Engineer: An arginine on a loop of the bacterial acyl-CoA thioester hydrolase YbgC is the landmark of this site, and the binder facing it is an antibody Fv.

The target sequence is MPKSDFQFLHRLRVRWSEADMQGIVFNGHYLTYADVALTEYWRAIGYPYPSSIERLGVDWLVVKATLEYHAPARYDDELEIGVRVGRVGNSSIRFLLEMYRGETHLIDGEIIYVTVDPSTHAPVRVPQALRQAFGLPEGPTLPPPT

The starting design is VH: EVQLVESGGGLIQPGGSLRLSCAASGLTGDPYGESWVRQAPGKGLEWVSVIEDYELIGYADSVKGRFTISRDNSKNTLYLQMNSLRAEDTAVYYCARQGRFDRSWGQGTLVTVSS VL: DIQMTQSPSSLSASVGDRVTITCQASQDINYDVNWYQQKPGKAPKLLIYDANILHTGVPSRFSGSGSGTDFTFTISSLQPEDIATYYCQQFRKPPWTFGQGTRLEIK

A model of the two together, with the target as the first chain:
């Protein structure tokens, strides 16, 4: 998707320690970049971590992370990381991420969170407040045509 | 609209096994979760099991280890494998769907566990 | 497990009356309550979800309110076809427990 379709972009600059001896970002650091962007996304929608656990009565944990590498980032690149919400299930939230250098698409990401009971980590329903913050339509099933 | 039809109920002896099916038809969409709920004769509703995205599965304590929920997305069908059946498992078993645009129940299938 | 305590267990009312049924959860469940109507020999029918949202096709005389632990279901003007047993159910976390039911009759 075009970069312009993201309503939320987080900017960060690749640091010296994140590049390997070939001058490109070691692949594991892209998960850290995804986490940073998601942390700021949660803050931007009004639910900073970890302070929001008490307010919501739930925690959230990553259960799946998938990255697809199209082109490398290098030391001193300024990355823009788009974050959007995909499917929100009963207990799960699918985030979609794309990382750019300028208009060059570097990385696709998918991060799945599960909302959990903070003490037991058993899955619990994604709270209504979060569904509203993600801006998803929360309507009843449409009636059949009469 | 989504229509749910349960099948596979019947009379079985204690210790036996049955597999219930719940076929979904119509405008099925992508449900957030699918569950089994049972009702013993003259009693209230009791949740049995759920399967959600990423195979997040839960069971009532009364059925853990004996019942297994599963689904076949290619057939839009939910299953409940019931093993080591007991008299207290006698009930009408309903399937139910939870989704963004559909929240529906089947009509139920009767399971009777009696010697 | 989250207990749902529903009251009353039964009630009788006249056509046109305002009917109120309550559920209390044993712990905070936010808005994660559904209300169902069940007529004899039939599957439950969803009336209210997420505590206060009217399901599609449900008459506007039905409503729900509350959050946290205390929830209320109301029929603003009872009709003869409203004879049924009513259940609340929490969807916060498994097991998704039900209240014991309220049997509603017309005087």
């Amino acid at each position: 998707m075009p970069k312009s379709d993201f309503q939320f972009l987080h900017r960060l600059r690749v640091r010296w320690s994140e590049a390997d001896m070939q001058g490109i970002v070691f692949n594991g650091h892209y998960l850290t970049y995804a986490d940073v962007a998601l942390t700021e996304y949660w803050r931007a929608i009004g639910y900073p971590y970890p302070s929001s656990i008490e307010r919501l009565g739930v925690d959230w944990l990553v259960v799946k992370a998938t990255l697809e590498y199209h082109a490398p980032a290098r030391y001193d690149d300024e990355l823009e990381i788009g974050v959007r919400v995909g499917r929100v299930g009963n207990s799960s939230i699918r985030f979609l991420l794309e990382m750019y250098r300028g208009e060059t698409h570097l990385i696709d990401g998918e991060i799945i969170y599960v909302t959990v009971d903070p003490s037991t980590h058993a899955p619990v329903r994604v709270p209504q407040a979060l569904r509203q913050a993600f801006g998803l339509p929360e309507g009843p099933t449409l009636p059949p045509p009469t | 609209e989504v229509q749910l039809v349960e099948s596979g109920g019947g009379l079985i002896q204690p210790g036996g096994s049955l597999r219930l099916s719940c076929a979904a038809s119509g405008l099925t969409g992508d449900p957030y979760g699918e569950s089994w709920v049972r009702q013993a004769p003259g009693k209230g509703l009791e949740w049995v099991s759920v399967i959600e995205d990423y195979e997040l599965i839960g069971y009532a304590d009364s059925v853990k280890g004996r019942f297994t929920i599963s689904r076949d997305n290619s057939k839009n069908t939910l299953y409940l494998q019931m093993n080591s059946l007991r008299a207290e498992d006698t009930a009408v078993y309903y399937c139910a769907r939870q989704g963004r645009f559909d929240r529906s129940w089947g009509q139920g299938t009767l399971v009777t566990v009696s010697s | 497990d989250i207990q749902m305590t529903q009251s009353p267990s039964s009630l009788s009312a006249s056509v046109g009356d305002r009917v109120t049924i309550t559920c209390q959860a044993s712990q905070d469940i936010n808005y994660d309550v559904n209300w169902y109507q069940q007529k004899p020999g039939k599957a439950p029918k969803l009336l209210i979800y997420d505590a206060n949202i009217l399901h599609t096709g449900v008459p506007s005389r039905f409503s729900g309110s509350g959050s946290g632990t205390d929830f209320t279901f109301t029929i603003s003007s009872l009709q003869p076809e409203d004879i049924a047993t009513y259940y609340c159910q929490q969807f916060r976390k498994p097991p998704w427990t039900f209240g014991q039911g309220t049997r509603l009759e017309i005087k």

How do they meet?

Analyst: The structures and outcomes here come from computational prediction, so real binding may differ. H: and L: mark the antibody's heavy and light chains, each numbered sequentially, and unprefixed residues are the target's. That arginine, Arg125, forms salt bridges with L:Asp32 and L:Asp50 and lies against L:Phe91. The heavy chain covers the stretch from Arg87 to Ser92 and reaches Ile112 and Val114.

Engineer: What happens with H:Asp30 to Arg plus H:Phe101 to Leu?

Analyst: This mutant is predicted to bind far more weakly, with no reliable placement on the target. H:Asp30 hydrogen-bonds to Arg87 through a backbone link, so an arginine here may bring repulsion. H:Phe101 has no steady target contact, but its replacement could also contribute.

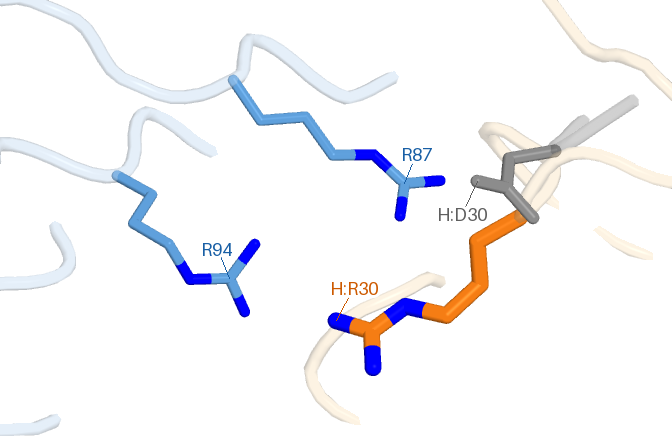
H:Asp30 to Arg is shown near Arg87 and Arg94, with the old side chain gray, the new one orange and target residues blue. Each close-up shows one of several predicted models, with close polar atoms joined by dashes; the discussion ignores those that don't recur across predictions.

Engineer: And H:Glu52 to His with H:Phe101 to Asn?

Analyst: The modelled interaction gets much weaker, and the pose becomes uncertain. H:Glu52 hydrogen-bonds to Asn90 and Ser91, and a histidine ring may not reproduce the geometry of its carboxylate. The effect of H:Asn101 cannot be separated out.

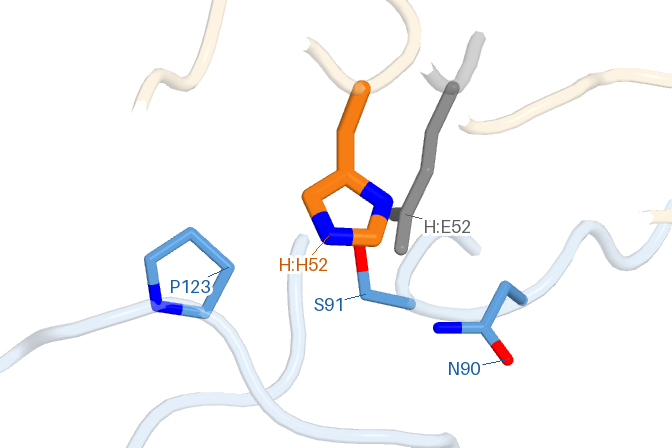
H:Glu52 to His is shown with Asn90, Ser91 and Pro123.

Engineer: How about H:Glu52 to Tyr and L:Arg92 to Ser?

Analyst: Predicted binding is far weaker, with no dependable pose. Tyrosine may be too bulky beside Asn90 and Ser91. L:Arg92 hydrogen-bonds to the backbones of Leu56 and Arg125, and serine probably cannot reach the former, so either replacement could hurt.

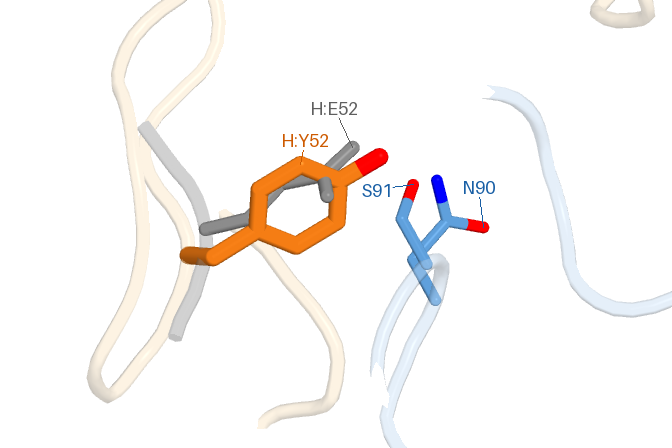
H:Glu52 to Tyr is overlaid on the parent's pose beside Asn90 and Ser91.

Engineer: What about L:Asp32 to Asn with L:Phe91 to Leu?

Analyst: The mutant is predicted to bind much more weakly and has no settled position. Both original residues hold Arg125. Asparagine removes the charge behind a salt bridge, and leucine removes a flat aromatic face, plausibly loosening the grip on that arginine.

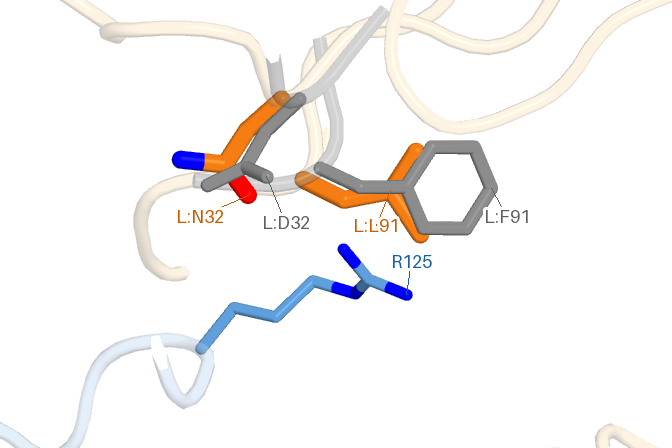
L:Asp32 to Asn and L:Phe91 to Leu are shown around Arg125.

Engineer: Suppose we take H:Glu52 to Arg and L:His55 to Tyr?

Analyst: The modelled interaction weakens sharply, leaving the placement unresolved. L:His55 makes no steady contact, so suspicion falls on the long, positive arginine replacing a hydrogen-bond acceptor at Asn90 and Ser91.

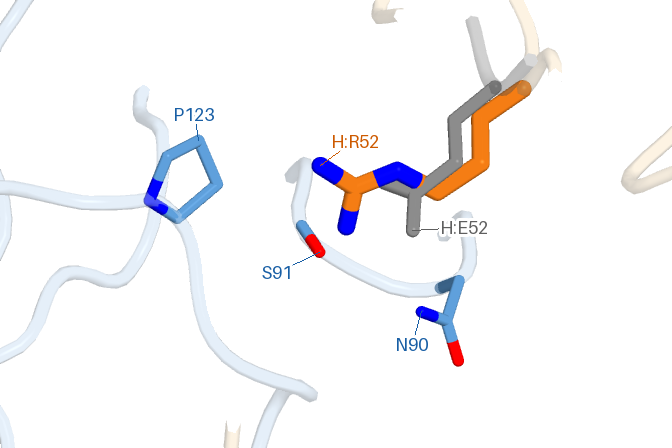
H:Glu52 to Arg is overlaid on the parent's pose with Asn90, Ser91 and Pro123.

Engineer: What does H:Tyr54 to Gly with H:Asp102 to Glu do?

Analyst: It is predicted to bind far more weakly, without a trustworthy pose. H:Tyr54 rests on Ser92 and Ile112, and glycine leaves no side chain to cover them. That seems the likelier cause, since H:Asp102 has no regular target partner.

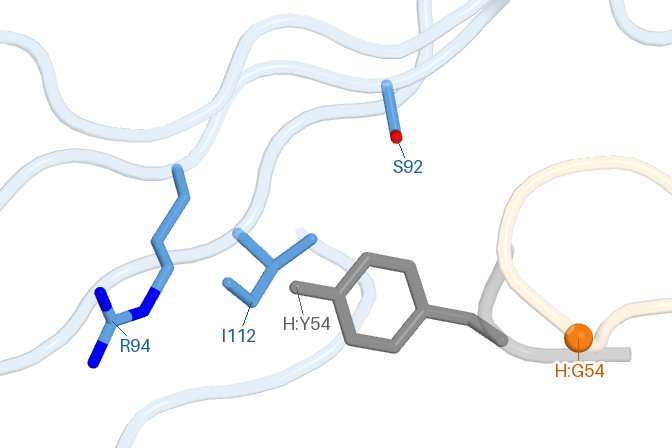
H:Tyr54 to Gly is overlaid on the parent's pose with Ser92, Arg94 and Ile112.

Engineer: And H:Tyr54 to Phe with L:Leu54 to Ile?

Analyst: The modelled interaction gets weaker. Phenylalanine still sits on Ser92 and Ile112, and neither residue at L:54 steadily touches the target. Tyrosine's hydroxyl may matter, but the contacts do not explain the drop.

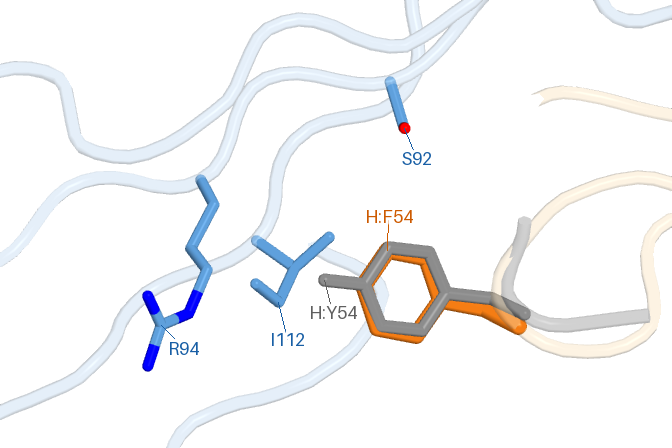
H:Tyr54 to Phe is shown with Ser92, Arg94 and Ile112.

Engineer: How does H:Tyr32 to His with H:Leu56 to Ile fare?

Analyst: Predicted binding is about the same, so the parent sequence stays. Histidine keeps tyrosine's packing on Gly89 and Asn90 and adds a hydrogen bond to the Val88 backbone. Isoleucine keeps Val114 and also reaches Pro123. Extra contacts need not bring a net gain.

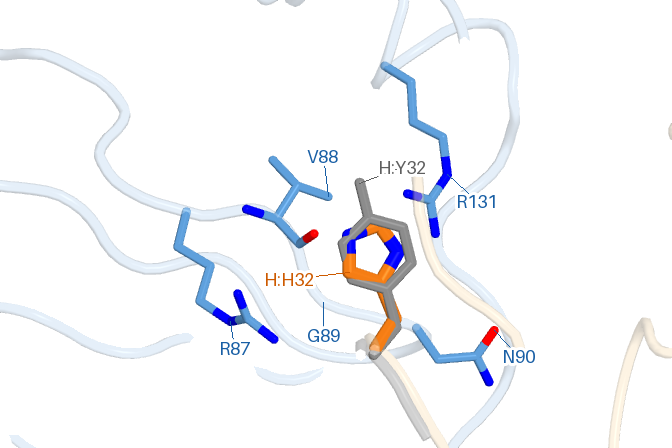
H:Tyr32 to His is shown with Arg87, Val88, Gly89, Asn90 and Arg131.

Engineer: What if H:Tyr32 to His comes with H:Glu52 to Lys?

Analyst: That mutant is predicted to bind much more weakly, with no convincing pose. H:His32 is tolerated in the previous pairing, which points to the lysine. Like histidine, tyrosine and arginine, it lacks the carboxylate that seems to suit Asn90 and Ser91.

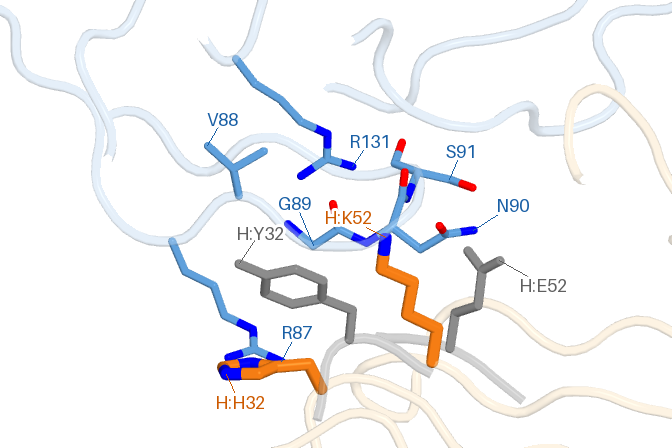
H:Tyr32 to His and H:Glu52 to Lys are overlaid on the parent's pose with Arg87 through Ser91 and Arg131.

Engineer: What about L:Asn30 to Glu alone?

Analyst: It is predicted to bind more tightly and becomes the parent sequence. Asparagine only grazes Pro127, whereas the longer glutamate packs against Pro127 and Gln128 and hydrogen-bonds to the backbones of Gln128 and Ala129. These lie at the start of a helix, where free backbone NH groups typically welcome a negative charge. Elsewhere, H:Tyr32 gains a hydrogen bond to Glu138.

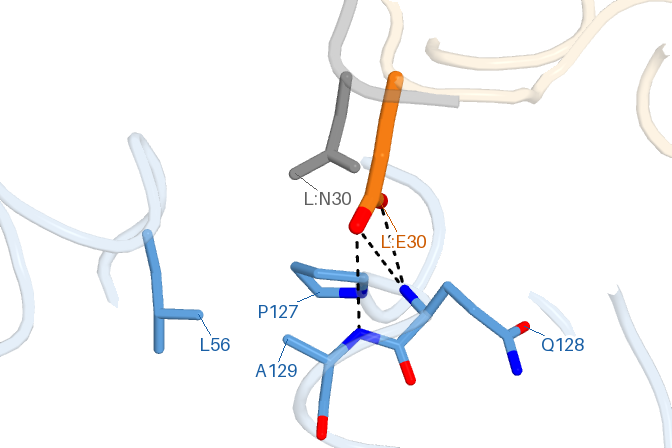
L:Asn30 to Glu is shown with Leu56, Pro127, Gln128 and Ala129.

Engineer: On that parent, what do H:Asp53 to Glu and H:Arg100 to Glu give?

Analyst: The modelled interaction gets far stronger, and both replacements carry forward. H:Glu53 retains the salt bridge to Arg87 and now also lies against it. H:100 gives up packing on Pro137 and Glu138 and a salt bridge to the latter, and just brushes Arg87. More negative charge near Arg87 may help, though neither replacement is isolated. Meanwhile L:Tyr31 picks up Gln128, L:Tyr49 bonds to Glu138 and L:Asn52 meets Pro140, while H:Tyr32 lets go of Asn90 and Glu138.

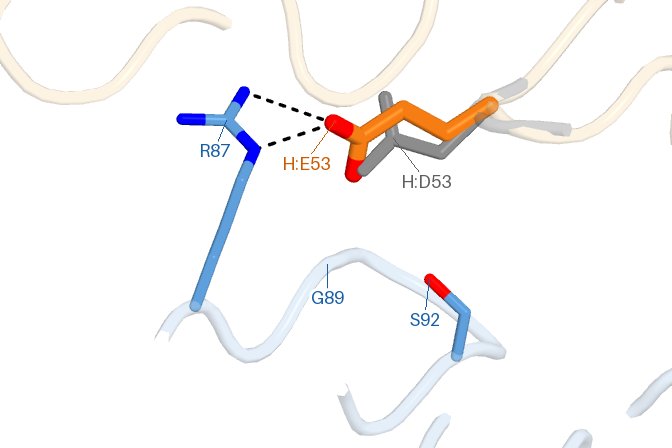
H:Asp53 to Glu is shown with Arg87, Gly89 and Ser92.

Engineer: And H:Gly33 to Phe with L:Pro94 to Gln?

Analyst: This mutant is predicted to bind more tightly, making it the new parent sequence. Glycine has no steady contact, but the phenylalanine ring lies against Asn90, perhaps filling a gap. L:94 goes from skimming Pro123 to no steady contact, though it could act through loop shape. The gain comes despite L:Tyr49 losing Glu138 and L:Asn52 losing Pro140 and Thr141.

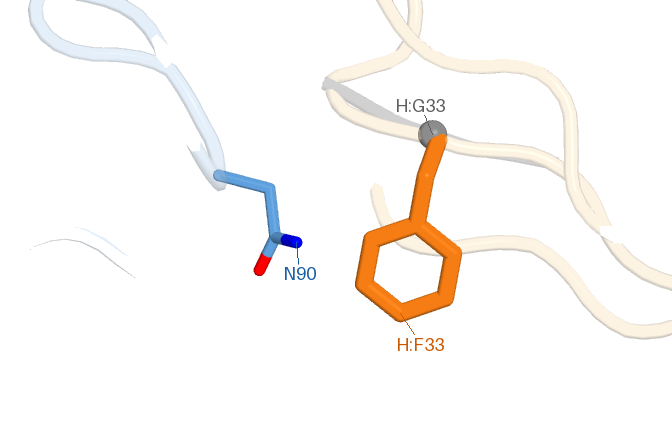
H:Gly33 to Phe is shown beside Asn90.

Engineer: What comes of L:Asp32 to Ser with L:Arg92 to Tyr?

Analyst: The modelled interaction gets weaker, and the pose shifts. Serine loses the salt bridge and hardly reaches Arg125. Tyrosine keeps Val124 and the backbone bond to Arg125 but loses arginine's packing on Pro127. L:Glu30 also loses Ala129, and H:Leu56 loses the Pro123 contact it has in this parent. New packing by L:Lys93 on Asp117 and L:Gln94 on Pro123 apparently does not compensate.

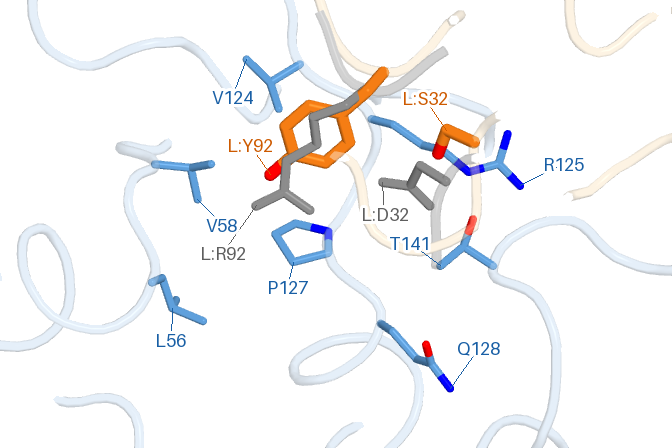
L:Arg92 to Tyr and L:Asp32 to Ser are shown with nearby target residues including Val124, Arg125 and Pro127.

Engineer: How about H:Leu56 to Ile and H:Gln98 to Arg?

Analyst: Predicted binding is essentially unchanged, and the parent sequence stands. Isoleucine covers Val114 and Pro123 as leucine does. H:98, formerly in faint contact with Arg125, now puts a positive charge beside it. The L:Asp50 salt bridge goes, as do the bonds from H:Asp30 to Arg87 and L:Glu30 to Ala129. New contacts from L:Gln94 to Pro123 and L:Lys93 to Asp117 may offset this.

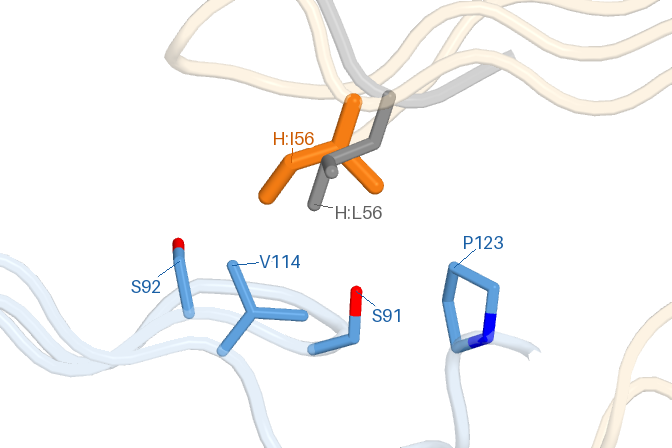
H:Leu56 to Ile is shown with Ser91, Ser92, Val114 and Pro123.

Engineer: And L:Tyr31 to Ile with L:Arg92 to Tyr?

Analyst: The mutant is predicted to bind more weakly. In the parent, L:Tyr31 lies along Pro140, Thr141 and Leu142 and hydrogen-bonds to the Thr141 backbone, while isoleucine touches only Gln128. L:Tyr92 again lacks the Pro127 contact, and again L:Glu30 loses Ala129 and H:Leu56 loses Pro123.

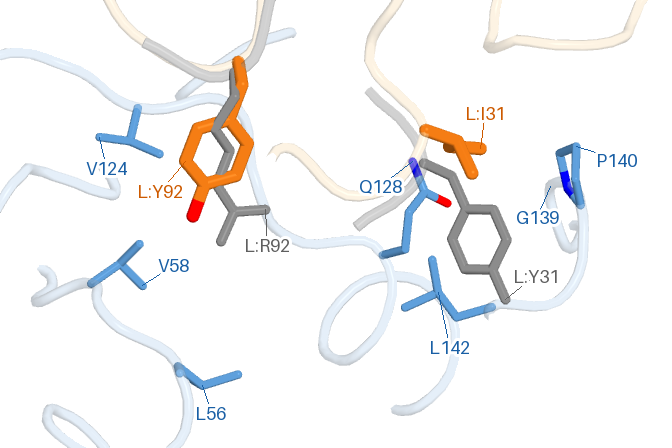
L:Arg92 to Tyr and L:Tyr31 to Ile are shown with nearby target residues including Val124, Gln128, Pro140 and Leu142.

Engineer: What about H:Tyr32 to Leu with L:Tyr31 to Ile?

Analyst: The modelled interaction holds about level, so neither is adopted. Leucine trades packing on Arg87 and Gly89 for glancing contact with them and Asn90. L:Ile31 loses Thr141 and Leu142 but sits on Gln128 and Pro140. Its tolerance here suggests that L:Tyr92 is the costlier replacement in the previous mutant.

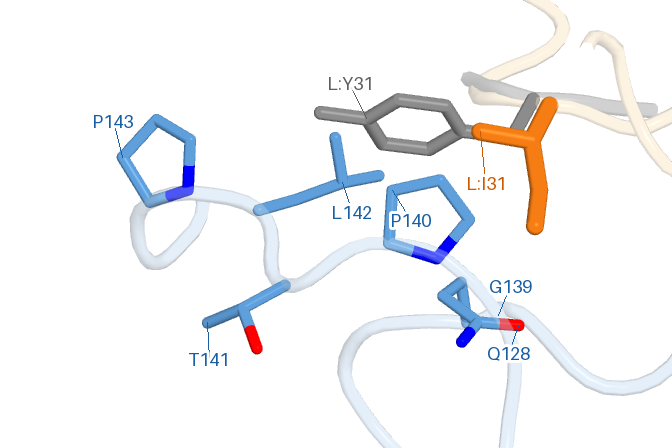
L:Tyr31 to Ile is shown with Gln128 and Gly139 through Pro143.

Engineer: Which design comes out best overall?

Analyst: The one carrying L:Asn30 to Glu, H:Asp53 to Glu, H:Arg100 to Glu, H:Gly33 to Phe and L:Pro94 to Gln. It is predicted to bind far more tightly than the start, with a confidently modelled interface.

Its sequence is VH: EVQLVESGGGLIQPGGSLRLSCAASGLTGDPYFESWVRQAPGKGLEWVSVIEEYELIGYADSVKGRFTISRDNSKNTLYLQMNSLRAEDTAVYYCARQGEFDRSWGQGTLVTVSS VL: DIQMTQSPSSLSASVGDRVTITCQASQDIEYDVNWYQQKPGKAPKLLIYDANILHTGVPSRFSGSGSGTDFTFTISSLQPEDIATYYCQQFRKQPWTFGQGTRLEIK

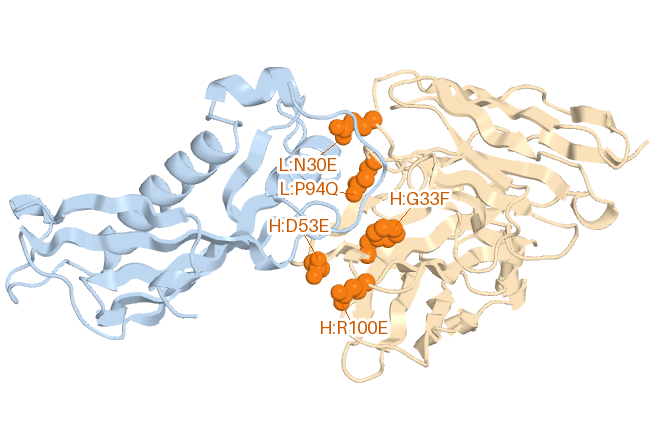
The whole final complex is shown with the target pale blue, the binder pale orange and the side chains that differ from the start as orange spheres.

Engineer: So what does this target want from a binder?

Analyst: The predictions favor acidic side chains at its polar anchors: L:Asp32 and L:Asp50 at Arg125, H:Glu53 at Arg87, H:Glu52 at Asn90 and Ser91, and L:Glu30 at the helix start, the only gain traced to a single replacement. They favor aromatic packing from L:Phe91 on Arg125, H:Tyr54 on Ser92 and Ile112, and probably H:Phe33 on Asn90. Leucine or isoleucine suits H:56 over Val114 and Pro123, while L:Arg92 spans Val124 to Pro127 and L:Lys93 pairs with Asp117. H:32 and L:31 appear more forgiving.

Although the evidence comes from paired replacements, the predictions argue against rings or positive charges at H:52, arginine at H:30, neutralizing L:Asp32, trimming H:Tyr54, and serine or tyrosine at L:92.